The target is Protein TonB from Kingella.

TonB sequence: MEDKPHQGNNGNSIVDGGYINLPNPKYPATALEKQEEGTVKLAVVVGPDGSVKSVSITQASSSAALNNAAKNAARKARYEPKKVNGEPVTTRFTTSFTFKLE

Starting antibody Fv, heavy chain (HC) then light chain (LC), each numbered sequentially along its own chain: VH: QVQLVQSGAEVKKPGSSVKVSCKASGYTFTDLAINWVRQAPGQGLEWIGQIFPEDDQANYNAKFQGRVTITVDKSTTTAYMELSSLRSEDTAVYFCAGNIPTDTRDGMSYWGQGTTVTVSS VL: DIQMTQSPSSLSASVGDRVTITCKASQDIYNELAWYQQKPGKAPKFLIYYADTLGWGVPDRFSGSGSGTDFTLTISSLQPEDFATYFCQQLDLYPYTFGQGTKLEIK

Co-folded model of the target and the binder:
């Protein structure tokens, strides 16, 4: 369960960030036991050095456990910030995790 | 200009239910997640749950799971919290509070004035 | 659940004093910490988000610091209107738990 990596636009002036390497989130035991499924959407702010500055849920699932797992996974992913004239800048990404039993 | 205005005080008997409203104005209703927080007399703050109005997704503190329902009515830009099977220890002030899910600011920046719920026999 | 422990539970200080209140999380919450001020009979007032960033209109005598598990709220020169109870809250993982509060009293 993972989103495709995002790719930035290329160019000499502006290169969009957008390389996201999302780990597979662990399915929480409590959610698995209750057979909960859903999609969690998040906003991730990444600094110029590639470090994650914040992770916010923008669209929750009905399961707190799945929501927490998605947030933990988003923090572990790797992001490439946008570059403006070759200089990385603070970049906002959107991402999602889908938890499905099958 | 964001405003959250709550319904008035309630006095309830044990075993009954209470439904508190939180009317939102001054912003696009789906821009804030709405949280419910309570405070028993002389006590601290306790997070009850949160709802995202866009898709009606609610999440609850497990302490209240099974007794609390949080809902929204988009047409009236109003959030509701209903707590059932009331006990005397549910006597508290109940607040609604909003946070911006699409901004890096995750703090509950906007608060209603509070609704006092008293449960007594 | 993530436990939030504030210290001290109460303190007394004089106008003009520098006051520090601490908040400890039971696990790493990164910078996902907010501070609130509450006066009796009133709703909490939002002060600080992301551990160190002042909310709109909050006086600059308030500051926050910390990351990970240990956080502080500092009032650099206490004013009469600052006596209140202060709460921290983590916003990393559900449920979004509060500290038990710190009551700041004026001597």

Every structure and every effect on binding described here is computed, not measured: each call rests on how a structure prediction model scored the interface.

What happens if two light-chain residues change together, LC asparagine 31 to arginine in CDR-L1 and LC aspartate 92 to asparagine in CDR-L3?

Prediction: the pair is expected to hurt binding badly, and the starting design remains the incumbent. In that design, the Asn31 side chain hydrogen-bonds to the backbone of TonB Lys53, while Asp92 forms a salt bridge with TonB Arg75 and a backbone hydrogen bond to TonB Lys71. The model finds no pose for the variant that it trusts, so the new contacts can't be read. A likely reason is charge: the pair adds a positive group and removes a negative one beside a basic stretch of TonB. Which substitution does more of the damage is unknown.

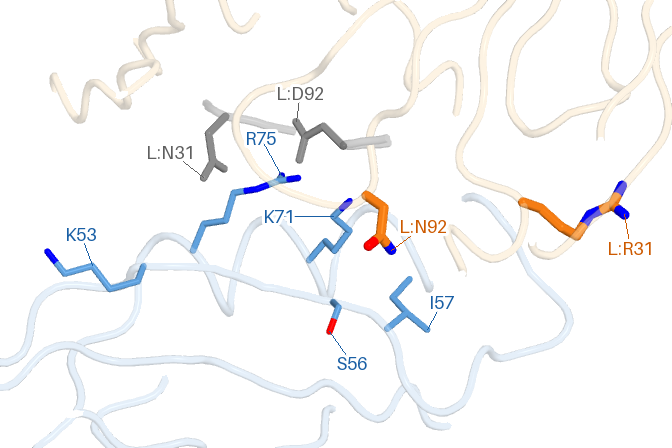
Close-up of LC asparagine 31 to arginine and LC aspartate 92 to asparagine, with the old side chains in gray, the new ones in orange and TonB residues, including Lys53, Lys71 and Arg75, in blue. Throughout, dashed lines are the polar contacts of just the one model drawn; the discussion ignores those that don't recur across predictions.

Can the interface do without two of its aromatic rings, with HC phenylalanine 52 to isoleucine in CDR-H2 and LC tyrosine 30 to asparagine in CDR-L1?

Prediction: this variant is predicted to destabilize the complex strongly, so neither substitution is kept. Phe52 rests against TonB Ile57, Thr58 and Ala60, and Tyr30 lies against the side chain of TonB Arg75. Once again the model settles on no reliable pose, leaving no new contacts to compare. Both replacements are smaller and lack an aromatic ring, so lost contact surface is a reasonable suspect, though the two effects can't be separated.

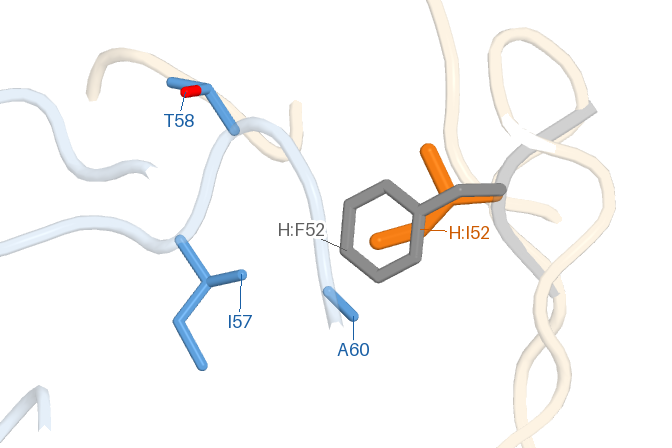
Close-up of HC phenylalanine 52 to isoleucine, laid onto the earlier design's pose, with TonB Ile57, Thr58 and Ala60.

HC Asp103, in CDR-H3, has no steady contact with TonB. Does HC aspartate 103 to tyrosine put the position to use?

Prediction: affinity is expected to stay about where it was, and the incumbent is unchanged. The new Tyr103 does find partners, packing against TonB Val45 and Arg92. Those contacts bring no predicted gain, and they don't explain why. The case is a useful reminder that a larger side chain can touch more of the target without improving the predicted binding.

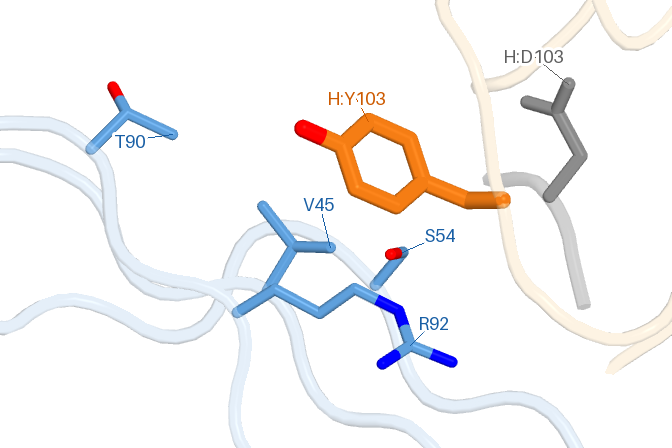
Close-up of HC aspartate 103 to tyrosine, with TonB Val45, Ser54, Thr90 and Arg92.

What if that same substitution, HC aspartate 103 to tyrosine, is joined by HC proline 101 to valine, two residues earlier in CDR-H3?

Prediction: the variant is predicted to bind more tightly, and it becomes the new incumbent with both substitutions. The direct contacts are modest. Pro101 lightly touches TonB Ser56, Ile57 and Thr58, while Val101 keeps only a faint contact with Thr58, and Tyr103 just grazes Arg92. Elsewhere in the loop, HC Thr104 now packs on TonB Ala43 and HC Asp106 on TonB Ser56, although LC Asp92 loses its salt bridge with TonB Arg75. Since tyrosine 103 alone changed little, valine 101 probably matters here, perhaps by letting the loop settle differently, but it hasn't been tried by itself.

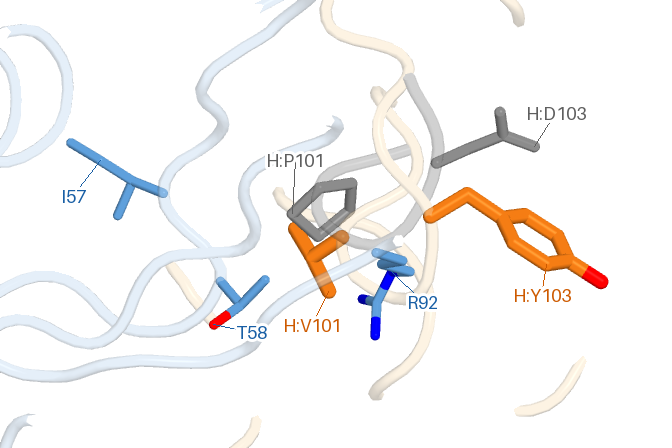
Close-up of HC proline 101 to valine and HC aspartate 103 to tyrosine, with TonB Ile57, Thr58 and Arg92.

HC Gln57, in CDR-H2, lies along TonB Ala60, Ser61 and Ser62. Would a longer, charged side chain do more there, with HC glutamine 57 to arginine?

Prediction: predicted affinity barely moves, and glutamine stays in the incumbent. Arg57 still packs on the same three TonB residues but gives up glutamine's hydrogen bond to the backbone of Ser62. Meanwhile HC Thr104 gains packing on TonB Arg92, and the salt bridge between LC Asp92 and TonB Arg75 returns. These gains and the loss may roughly cancel.

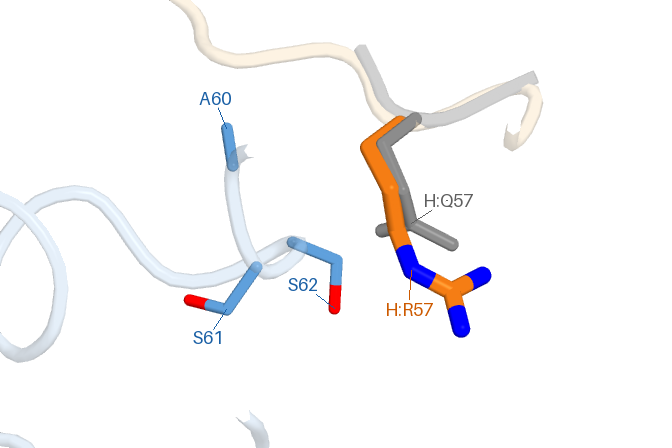
Close-up of HC glutamine 57 to arginine, with TonB Ala60, Ser61 and Ser62.

Now that the incumbent carries Tyr103 in CDR-H3, does it matter if the ring is swapped for an acid, HC tyrosine 103 to glutamate?

Prediction: the complex is expected to be about as stable as before, and Tyr103 is retained. The tyrosine only brushes TonB Arg92, and Glu103 makes no steady contact at all, while the neighboring HC Val101 now packs on TonB Thr58. With so little contact to lose, a neutral result is unsurprising. Aspartate, tyrosine and glutamate have now all been modelled here, and no change at this position alone has shifted the prediction much.

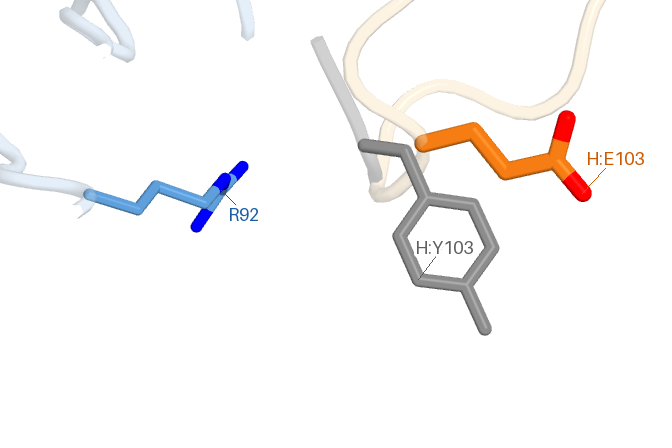
Close-up of HC tyrosine 103 to glutamate, with TonB Arg92.

One step along CDR-H3, HC Thr104 packs on TonB Ala43 and Val45. How does the site take HC threonine 104 to arginine?

Prediction: this substitution is predicted to destabilize the complex by a wide margin, and the incumbent keeps its threonine. Arg104 loses the packing on Ala43 and Val45 and makes only glancing contact with TonB Ser54, Ser56 and Arg92. HC Asp106 also loses its packing on Ser56. The likely problem is a long, positively charged side chain replacing a small one beside nonpolar residues, with the target's own Arg92 close by.

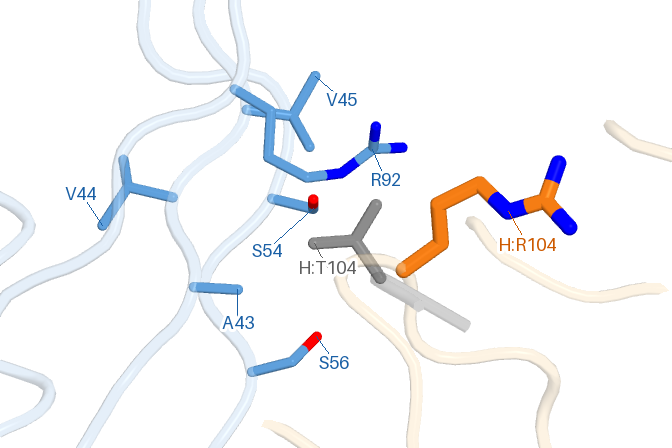
Close-up of HC threonine 104 to arginine, with TonB Ala43, Val44, Val45, Ser54, Ser56 and Arg92.

HC Asp55, in CDR-H2, makes only light contact with TonB Gln59 and Ala60. What does HC aspartate 55 to asparagine change, given that the two side chains are nearly the same size?

Prediction: the variant is predicted to bind more tightly, and Asn55 joins the incumbent. The new side chain packs on Gln59 and hydrogen-bonds to the backbone of Ala60. There are also shifts farther away: HC Thr104 trades its packing on TonB Ala43 for packing on Arg92, and LC Asp92 regains its salt bridge with Arg75. A neutral amide seems to suit this polar edge better than a negative charge.

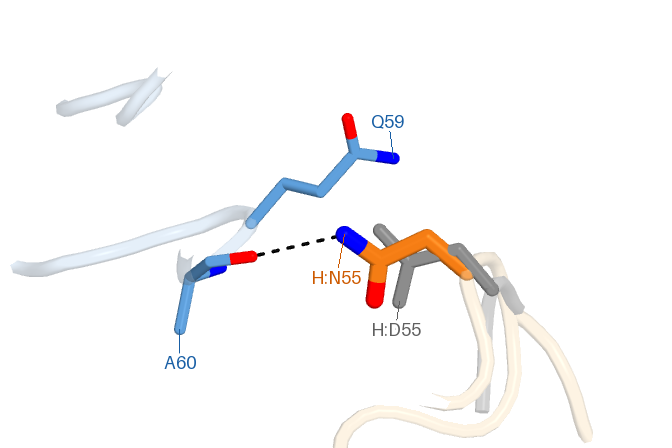
Close-up of HC aspartate 55 to asparagine, with TonB Gln59 and Ala60.

LC Tyr94, in CDR-L3, packs on TonB Ile57, Ala64 and Asn67. How much is lost by trimming it almost to nothing, LC tyrosine 94 to alanine?

Prediction: little change is expected overall, and the incumbent keeps the tyrosine. Ala94 loses all of that packing but retains the backbone hydrogen bond to TonB Asn68, which doesn't depend on the side chain. Other contacts rearrange. HC Asp106 gains a salt bridge with TonB Lys71 and HC Thr104 a hydrogen bond to Arg92, while HC Gln57 loses its packing on Ser61 and Ser62. The gains may offset the missing ring.

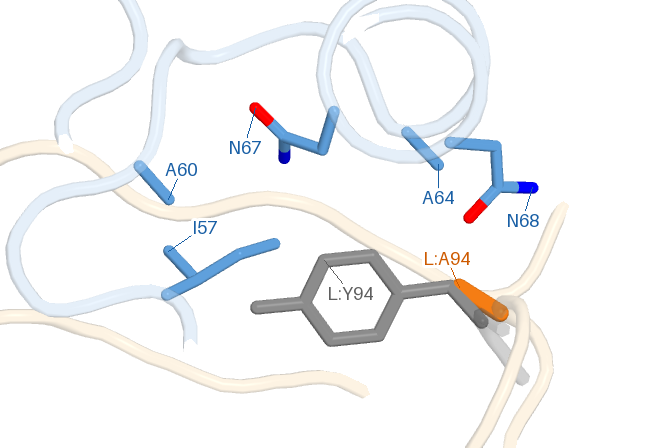
Close-up of LC tyrosine 94 to alanine, with TonB Ile57, Ala60, Ala64, Asn67 and Asn68.

What follows from shortening two side chains on opposite chains, HC glutamine 57 to serine in CDR-H2 and LC glutamate 32 to aspartate in CDR-L1?

Prediction: the pair is predicted to stabilize the complex, and both substitutions enter the incumbent. Ser57 swaps glutamine's hydrogen bond to the backbone of TonB Ser62 for one to the backbone of Ala60, and still packs on Ser61. Asp32 keeps the salt bridge with TonB Arg75 that Glu32 had and adds one with Lys71, which HC Asp106 now reaches as well. The cost is LC Tyr50's hydrogen bond to Ser54 and LC Tyr94's packing on Ile57. More negative charge paired with Lys71 is a plausible source of the gain, but the two substitutions were not separated.

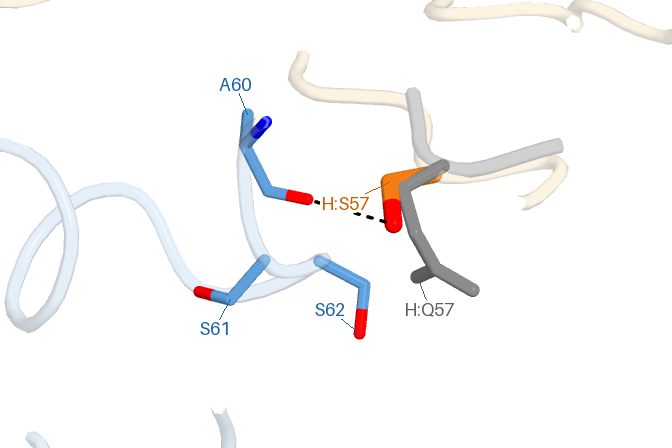
Close-up of HC glutamine 57 to serine, with TonB Ala60, Ser61 and Ser62.

Two neighbors in CDR-L3 come next: LC leucine 93 to asparagine and LC tyrosine 94 to phenylalanine. Does a more polar residue beside a less polar one suit the TonB helix they face?

Prediction: the variant is predicted to bind more weakly, and the incumbent stands. On paper the local contacts look fuller, since Asn93 adds a hydrogen bond to TonB Asn68 while still packing on it, and Phe94 packs on Ala64, Asn67 and Asn68. However, LC Asp92 next door loses its backbone hydrogen bond to Lys71. That loss may contribute, but the contacts don't settle the matter or show which substitution is responsible.

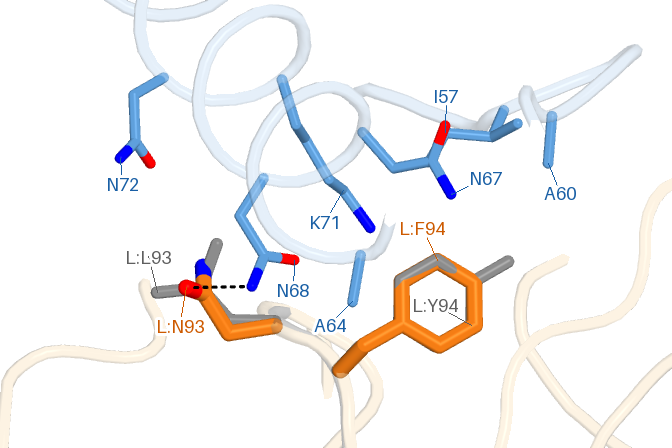
Close-up of LC leucine 93 to asparagine and LC tyrosine 94 to phenylalanine, with TonB residues including Ala64, Asn67, Asn68 and Lys71.

LC Asp92 sits in CDR-L3 between TonB Lys71 and Arg75. What if its charge is reversed, LC aspartate 92 to arginine?

Prediction: predicted affinity falls sharply, and aspartate stays. In the incumbent, Asp92 offers a backbone hydrogen bond to Lys71 and a salt bridge to Arg75. With arginine in its place the model has no pose it can stand behind, so there is no new set of contacts to inspect. Like charges facing each other are the simplest explanation.

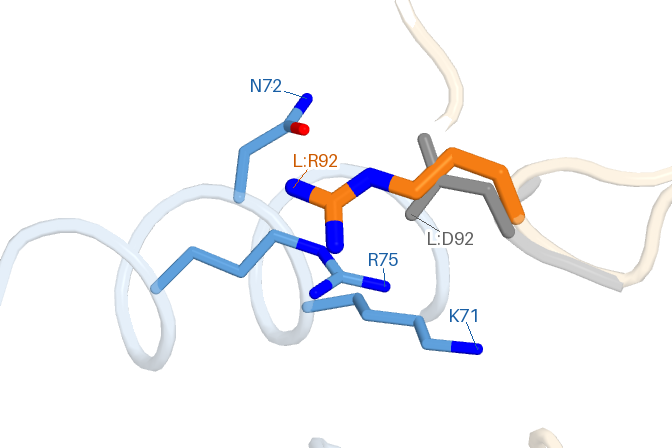
Close-up of LC aspartate 92 to arginine, laid onto the earlier design's pose, with TonB Lys71, Asn72 and Arg75.

Could smaller or more polar groups serve at two packing positions, with HC phenylalanine 52 to threonine in CDR-H2 and LC leucine 93 to histidine in CDR-L3?

Prediction: the double variant is expected to hurt binding severely, and neither substitution is adopted. Phe52 packs on TonB Ile57, Thr58, Gln59 and Ala60, whereas Thr52 holds on to Ala60 alone. His93 still packs on Asn68 and even gains a hydrogen bond to Asn72. The clearest loss is therefore the broad contact of the aromatic ring, although a penalty from histidine can't be excluded.

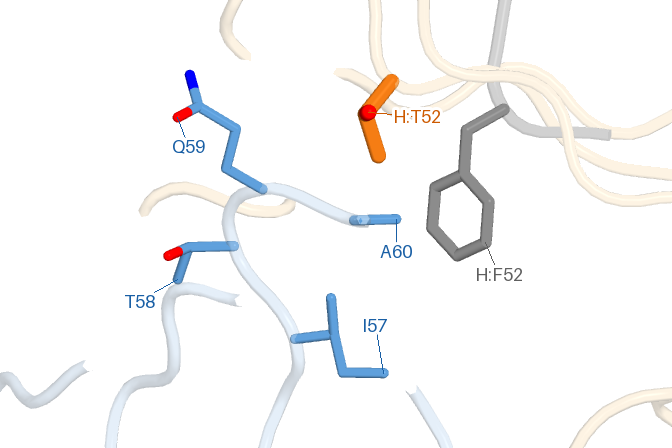
Close-up of HC phenylalanine 52 to threonine, with TonB Ile57, Thr58, Gln59 and Ala60.

The incumbent's Asn55 and Ser57, both in CDR-H2, are small and polar. Would large aromatics grip better, with HC asparagine 55 to tryptophan and HC serine 57 to tyrosine?

Prediction: the complex is predicted to be less stable, and the small residues remain. Trp55 still packs on TonB Gln59, and Tyr57 packs on Ser61 and Ser62, but both side-chain hydrogen bonds to the backbone of Ala60 disappear. Losing those polar contacts probably outweighs the added bulk, with the share of each substitution left open.

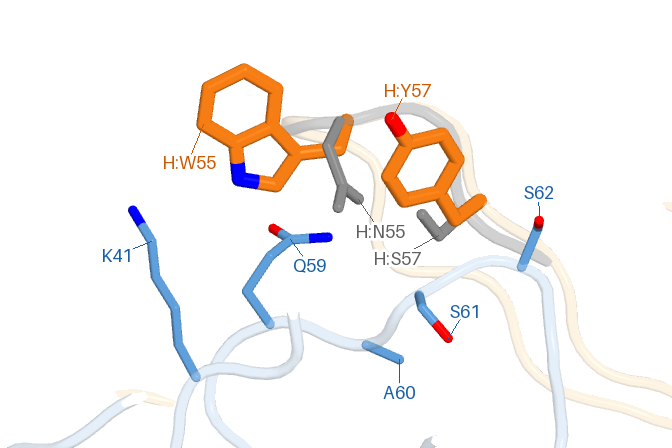
Close-up of HC asparagine 55 to tryptophan and HC serine 57 to tyrosine, with TonB Lys41, Gln59, Ala60, Ser61 and Ser62.

Finally, what becomes of the complex with HC arginine 105 to glycine in CDR-H3 and LC tyrosine 94 to serine in CDR-L3?

Prediction: the variant is predicted to bind far more weakly, and the incumbent holds. Arg105 only skims TonB Ser56, and Gly105 makes no steady contact. Ser94 loses the packing on Ala64 and Asn67 but keeps the backbone hydrogen bond to Asn68. In CDR-H2, Phe52 loses its packing on Gln59 and Asn55 its hydrogen bond to the backbone of Ala60. The size of the drop is hard to pin on Tyr94 alone, because alanine there was nearly neutral in an earlier incumbent. Glycine's flexibility may loosen the loop, but that remains a guess.

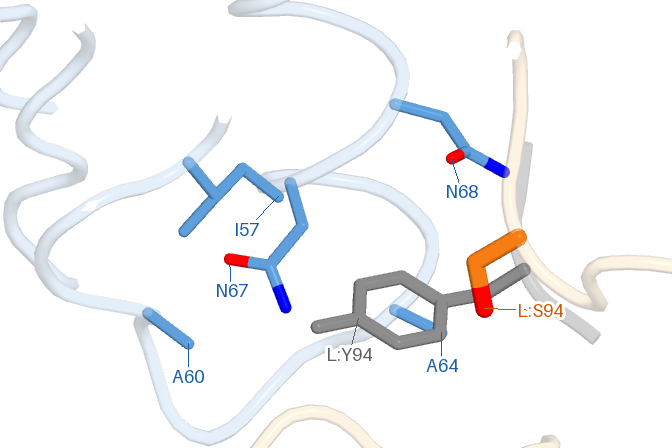
Close-up of LC tyrosine 94 to serine, with TonB Ile57, Ala60, Ala64, Asn67 and Asn68.

The overall best is the incumbent that gained Ser57 and Asp32. It carries HC Asn55, Ser57, Val101 and Tyr103 and LC Asp32, and is predicted to bind far more tightly than the starting design: VH: QVQLVQSGAEVKKPGSSVKVSCKASGYTFTDLAINWVRQAPGQGLEWIGQIFPENDSANYNAKFQGRVTITVDKSTTTAYMELSSLRSEDTAVYFCAGNIVTYTRDGMSYWGQGTTVTVSS VL: DIQMTQSPSSLSASVGDRVTITCKASQDIYNDLAWYQQKPGKAPKFLIYYADTLGWGVPDRFSGSGSGTDFTLTISSLQPEDFATYFCQQLDLYPYTFGQGTKLEIK

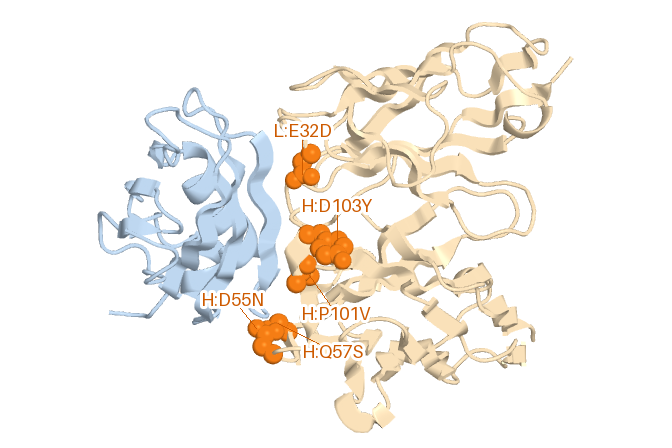
The whole final complex, with TonB in pale blue, the binder in pale orange and the side chains that differ from the start as orange spheres.

What does this face of TonB want from a binder? The predictions favor negative charge opposite the basic pair Lys71 and Arg75. LC Asp92 is the clearest case, since reversing its charge is predicted to be very damaging, and LC Asp32 and HC Asp106 reach the same patch in the final model. Arginine is best avoided at LC 92.

Along TonB residues 57 to 60, HC position 52 appears to want a broad aromatic. Both smaller replacements came out far worse, though each had a partner substitution. Beside it, HC 55 favors a small, neutral, polar side chain, with asparagine predicted to be better than aspartate. HC 57 is more forgiving: arginine was neutral, and serine came with a gain shared with LC Asp32. Large aromatics at 55 and 57 together are disfavored.

In CDR-H3, HC 104 should stay small, and arginine there is to be avoided. HC 103 tolerates quite different side chains, while valine at 101 looks helpful but was only introduced alongside tyrosine 103. In CDR-L3, leucine at LC 93 is the safer choice, as both polar replacements came in weaker pairs. LC Tyr94 is less certain, since alanine was tolerated while phenylalanine and serine appeared only in weaker pairs. Extra contacts by themselves are a poor guide: several variants gained some and were still predicted to bind no better, or worse.